The binder covers a surface of helix and adjoining loops on its target, an HPt domain-containing protein from Pseudomonadota. All structures and binding effects here come from computation, not measurement.

Target: MQEIFLEIAETIEQLCELTKRWTAHEDIPKSQQHECRTLGRELHKIGGESLMREAFYVARGRNPAASVIQCYWDNIGDWRW

Starting binder: SFERLKELIRKAGESGGYSDILMVVKRIESLYKRIMSSNISKEERREKLNRLIESLEDWALLVKDNEEISKEIRKIIEELEKIASQ

Modelled complex:
Amino acid sequence: MQEIFLEIAETIEQLCELTKRWTAHEDIPKSQQHECRTLGRELHKIGGESLMREAFYVARGRNPAASVIQCYWDNIGDWRW
Amino acid sequence: SFERLKELIRKAGESGGYSDILMVVKRIESLYKRIMSSNISKEERREKLNRLIESLEDWALLVKDNEEISKEIRKIIEELEKIASQ
Repeated sequence: MQEIFLEIAETIEQLCELTKRWTAHEDIPKSQQHECRTLGRELHKIGGESLMREAFYVARGRNPAASVIQCYWDNIGDWRW
Repeated sequence: SFERLKELIRKAGESGGYSDILMVVKRIESLYKRIMSSNISKEERREKLNRLIESLEDWALLVKDNEEISKEIRKIIEELEKIASQ
């Protein structure tokens, strides 16, 4: 139980670090799009669509431009629903 | 309207950029349509609409230097708030 909470927190923090400097005016580099999608698959594996939604809202709360995450998490479940 | 908002964003992006924000708006519109057509409880519909409103409020702040876009986002927020209160 404690180990899974640490894994969750670390993965969410990685997502927040990846997205913290994204802007509304610039398109995201392909390497960062790929890393974002990898983190989405990890979150889905750990806690499903519910965890993906939670992580998305944490990242967006820190940087509203992180809202573009939803473009790179297509077909990793029905997570926005 | 989402159509007006998408047109304003396309115009702003003619010199580059804004592609990701256009994709975000299209996905918000898709979620809105799904929320309104889904067989979910009134309380669940309100919750999902409030999540969309929060997303739009964040974007309005991010693009506040473009008055046409931010004004259109706020019009959409007002409409969603009315629907969510029903």

Each candidate makes substitutions in the baseline, the best binder so far, and is compared with it.

## Candidate 1

Binder S55, in helix 3, hydrogen-bonds to target R60. What does S55T do to predicted binding?

Result: Nothing notable, and the baseline stays. Threonine keeps a hydroxyl and bonds to target Q70 instead, apparently an even trade.

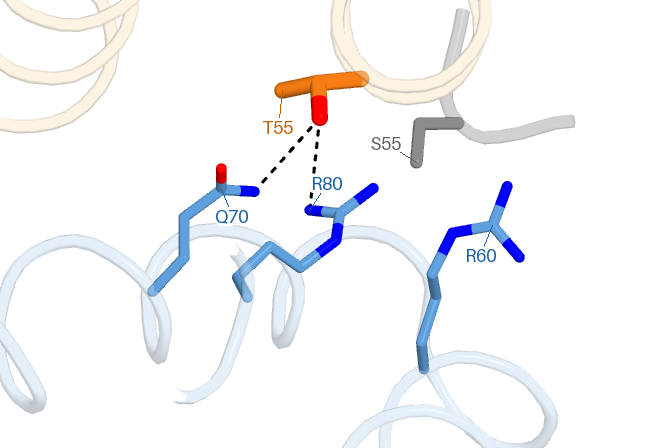
S55T near target R60, Q70 and R80, with the old side chain gray, the new one orange and target residues blue. Here and below, any dashes link polar atoms that lie close in one sampled model; the discussion ignores those that don't recur across predictions.

## Candidate 2

In helix 2, binder D20 hydrogen-bonds to target Y72 and the I28 backbone, touches V68 and lies near the like-charged D27. Binder I21 grazes target A24. Claim: D20F with I21F improves predicted binding. Agree or disagree?

Result: Disagree; it is predicted to bind worse and is dropped. No reliable placement emerges, though two bulky rings may crowd this spot.

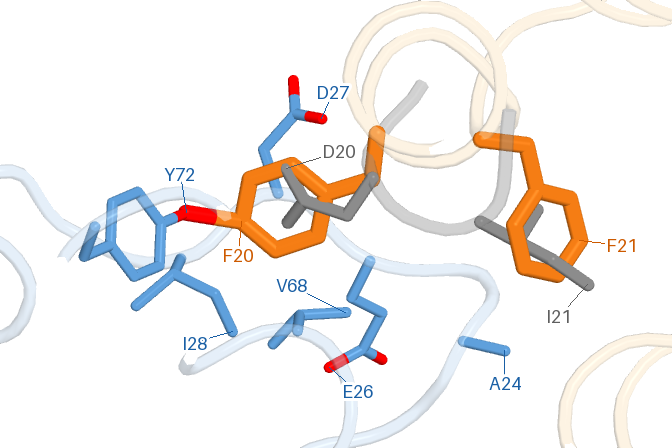
D20F and I21F near target A24, D27, V68 and Y72.

## Candidate 3

D20F now comes with L31Q, replacing a helix 2 leucine that rests against target R80. Does predicted affinity rise or fall?

Result: It falls, and the baseline stays. The placement is again uncertain. Suspicion falls on the shared F20, but neither candidate isolates it.

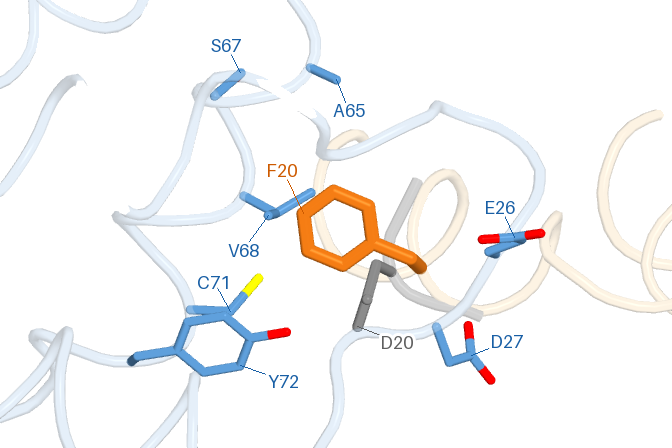
D20F, with the variant laid onto the earlier design's pose, near target D27, V68 and Y72.

## Candidate 4

D20S and I21V shrink the binder residues beside target D27 and A24. Is predicted binding lost?

Result: No, it is gained, and this becomes the baseline. S20 keeps only the contact with target V68, and V21 has no steady partner. Elsewhere, binder R27 bonds to the target's Q70 backbone and binder D65 to target H25. Relieving repulsion from target D27 may help, though I21V could contribute.

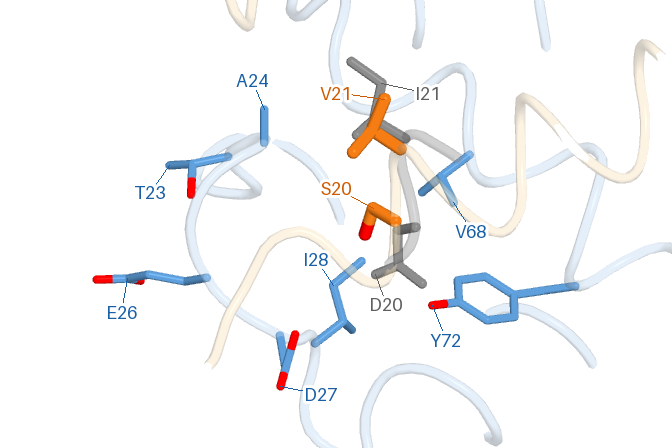
D20S and I21V near target A24, D27, V68 and Y72.

## Candidate 5

Binder S19 hydrogen-bonds to target D27, and binder R51 to the target's R80 and W81 backbone. Binder M23 lies against target C71 and Y72, and binder L62 against target P64 and A65. What do S19D, M23F, R51E and L62A together do to predicted binding?

Result: They weaken it greatly and are discarded. The model cannot place this binder with confidence. D19 could repel target D27, but no single cause can be assigned.

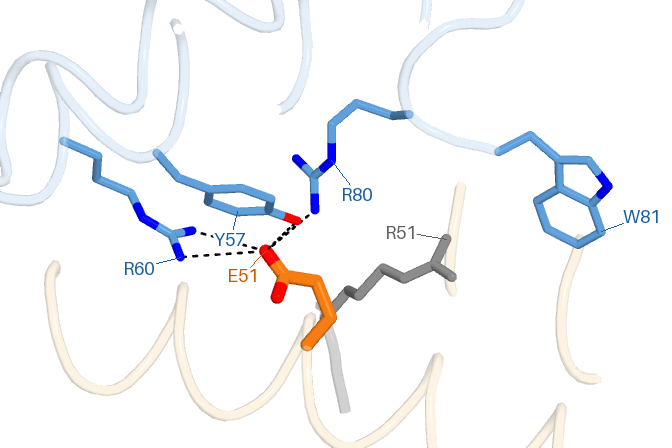
R51E near target Y57, R60, R80 and W81.

## Candidate 6

Binder R34, in helix 2, forms a salt bridge with target D78 and touches W81. Claim: R34Q is predicted to bind better. Agree or disagree?

Result: Disagree; it is about equal and is not kept. Q34 makes no lasting contact, so the salt bridge seems dispensable.

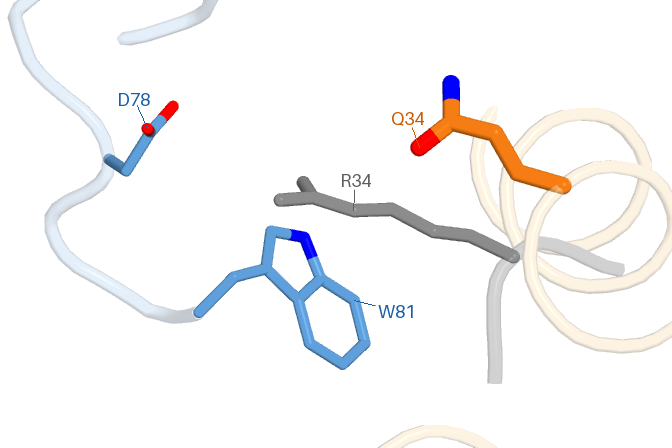
R34Q near target D78 and W81.

## Candidate 7

In helix 3, binder E54 brushes target Y57 and R60, while binder V63 brushes target A24. Does E54Q with V63I lose or gain predicted affinity?

Result: It loses affinity, so the baseline stands. Q54 grazes target R60, I63 grazes target H25, and binder R27 loses its bond to the target's Q70 backbone. Removing a negative charge near R60 may be costly.

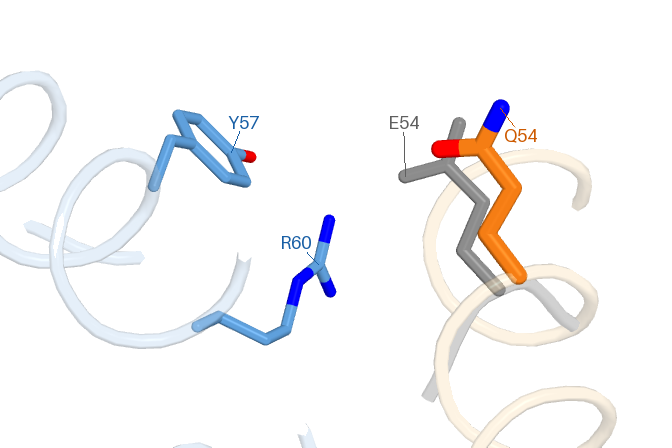
E54Q near target Y57 and R60.

## Candidate 8

Binder D58, in helix 3, forms a salt bridge with target R60 and touches P64. Binder loop residue D65 hydrogen-bonds to target H25. Is predicted binding lost with D58N and D65N?

Result: Yes, it declines, and both are dropped. N58 touches target R60 and bonds to the P64 backbone, while N65 lets go of H25. Neutral amides probably substitute poorly for one or both acids.

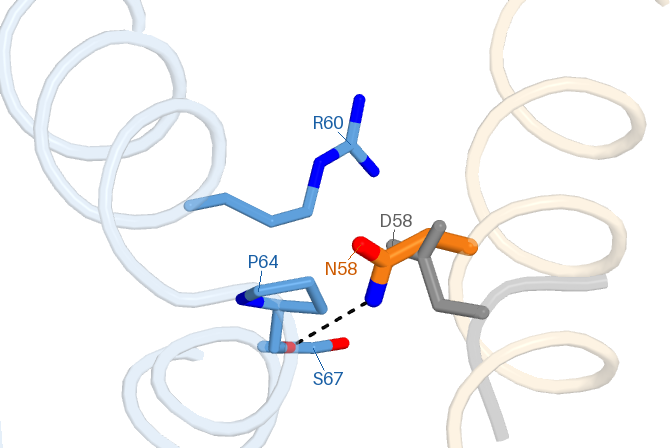
D58N near target R60, P64 and S67.

## Candidate 9

In helix 2, binder S20 meets target V68 and binder I35 meets target W81. What do S20A and I35Y do to predicted binding?

Result: They weaken it and are not kept. Both positions retain their partners, though binder R27 loses its bond to the target's Q70 backbone. The contacts offer no clear explanation.

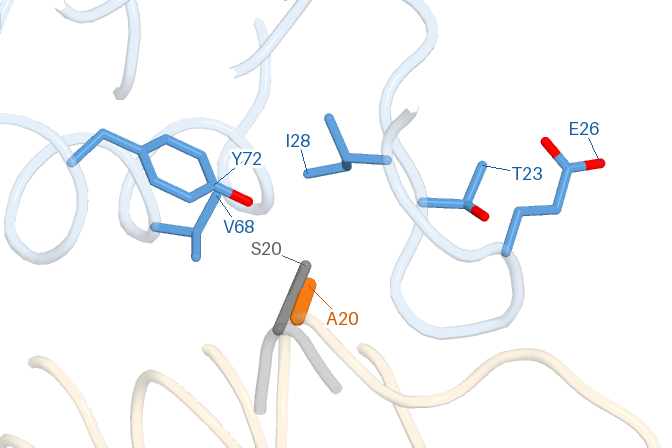
S20A near target I28, V68 and Y72.

## Candidate 10

Binder R51, in helix 3, hydrogen-bonds to the backbone of target R80 and W81. Claim: R51I improves predicted binding. Agree or disagree?

Result: Agree, and it becomes the baseline. I51 and binder L31 now rest against target W81, and binder E54 bonds to target Y57. A hydrophobic side chain probably suits the tryptophan ring better than a long, charged one in this arginine-rich area.

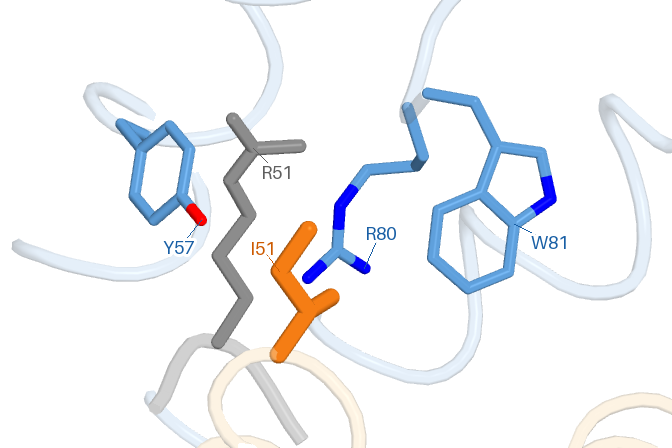
R51I near target Y57, R80 and W81.

## Candidate 11

Binder L31 now contacts target W81. Does L31Q, on its own, lose or gain predicted affinity?

Result: It gains, and is carried forward. Q31 still touches W81, so the contacts do not explain the gain. Candidate 3's decline may therefore reflect D20F, or its different baseline.

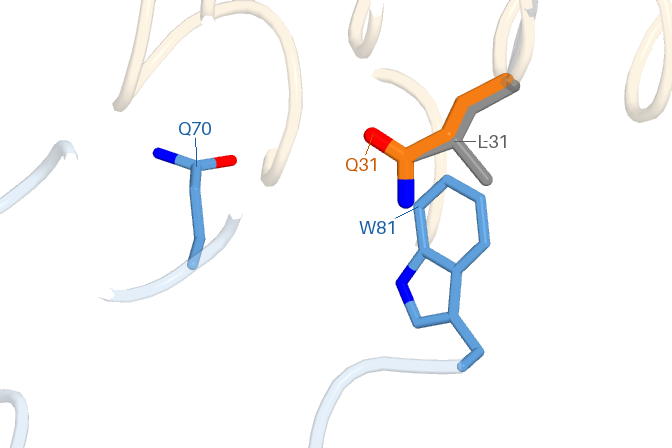
L31Q near target Q70 and W81.

## Candidate 12

Binder L62, in helix 3, sits against target P64 and A65, and binder D65 bonds to target H25. Is predicted binding lost with L62Y and D65S?

Result: Yes, it declines sharply, and the baseline stays. Y62 reaches target W22, T23 and A24, while S65 only grazes H25. Binder G17 and S19 lose their backbone bonds to target D27. The larger ring may displace that part of the binder, and the lost H25 bond may also matter.

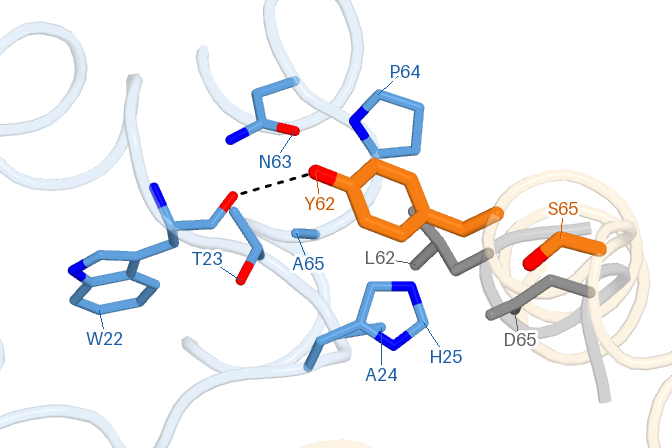
L62Y and D65S near target W22, H25, P64 and A65.

## Candidate 13

Binder R27, in helix 2, bonds to target Q70, touches C71 and forms a salt bridge with D74. Binder D58 pairs with target R60. What do R27V and D58S do to predicted binding?

Result: They weaken it greatly and are discarded. No dependable pose is found. Valine may be too short to cover this surface, and serine cannot balance R60's charge.

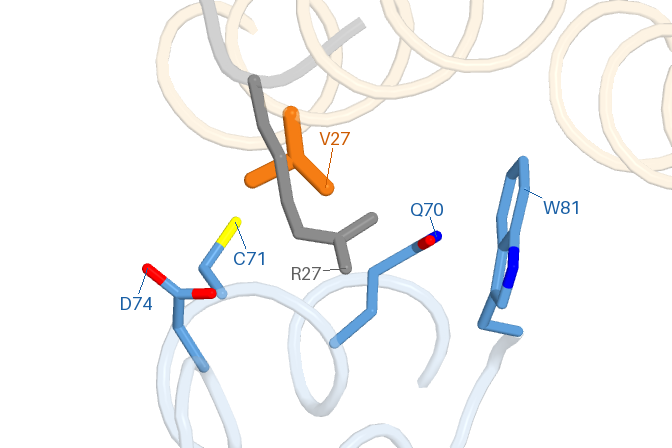
R27V near target Q70, C71 and D74.

## Candidate 14

In helix 3, binder K48 touches target W81, and binder S55 now bonds to target Q70. Claim: K48R with S55T improves predicted binding. Agree or disagree?

Result: Agree; both enter the baseline with their partners unchanged. Arginine's flat, charged tip may suit the tryptophan ring. S55T alone made little difference, which hints at K48R, but that was on an earlier baseline.

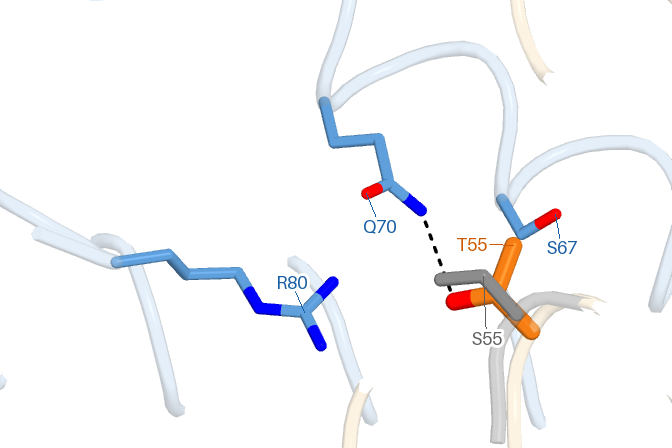
S55T near target S67, Q70 and R80.

## Candidate 15

Binder S20 contacts target V68, and binder L62 contacts target P64 and A65. Does S20N with L62A lose or gain predicted affinity?

Result: It loses a great deal and is dropped. N20 adds a bond to the target's T23 backbone, but A62 leaves P64 and only skims A24, H25 and A65. Alanine probably underfills leucine's space, though N20 may share the blame.

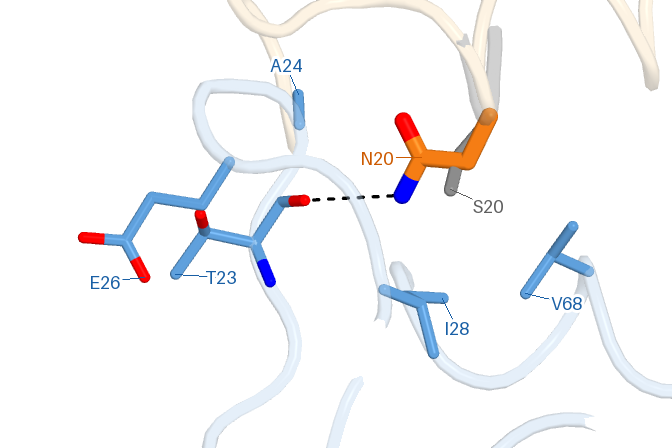
S20N near target T23, A24 and V68.

## Candidate 16

Binder loop residue Y18 touches target H25, and binder M23 touches target C71 and Y72. Binder R27 engages target Q70, C71 and D74, while binder I69, in helix 4, has no steady partner. Is predicted binding lost with Y18W, M23A, R27Y and I69V?

Result: No, it is gained, and all are kept. W18 stays against target H25, and its backbone bonds to target D27. A23 only grazes target C71, and V69 remains without a partner. Y27 covers target Q70, C71 and D74 without a salt bridge, so coverage may matter more than charge there. No substitution can be credited alone.

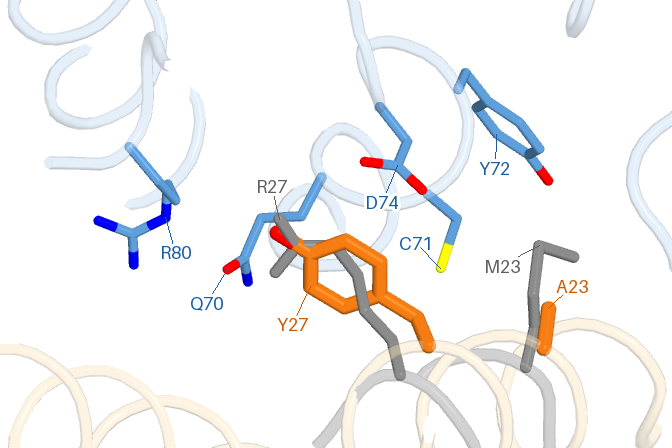
R27Y and M23A near target Q70, C71, Y72 and D74.

## What the predictions favor

Candidate 16 is the best design overall, with a confidently modelled interface and far better predicted binding than the start.

Final binder: SFERLKELIRKAGESGGWSSVLAVVKYIESQYKRIMSSNISKEERRERLNILIETLEDWALLVKDNEEVSKEIRKIIEELEKIASQ

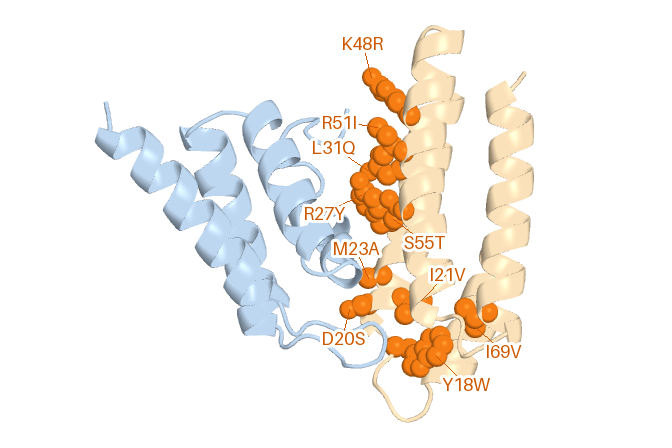
The final complex, with the target pale blue, the binder pale orange and side chains that differ from the start as orange spheres.

Around target W81, the predictions favor hydrophobic I51 and polar Q31 on the binder, the only gains isolated by single substitutions. Binder I35 and R48 also contact that ring, and Q31 ends up bonding to target D74.

Other preferences rest on combined substitutions or modelled contacts. Near the target loop from A24 to D27, the binder's G17, W18 and S19 supply backbone hydrogen bonds, D65 bonds to target H25, and position 20 appears to favor a small, neutral serine. Across the target's helical face, binder position 27 suits a large side chain, W59 covers target S67 and V68, and position 62 suits a mid-sized hydrophobe such as leucine. Target R60 appears to want the binder acids E54 and D58.

The predictions argue against neutralizing those acids, placing bulk or negative charge beside target D27, and replacing binder L62 with something much larger or smaller.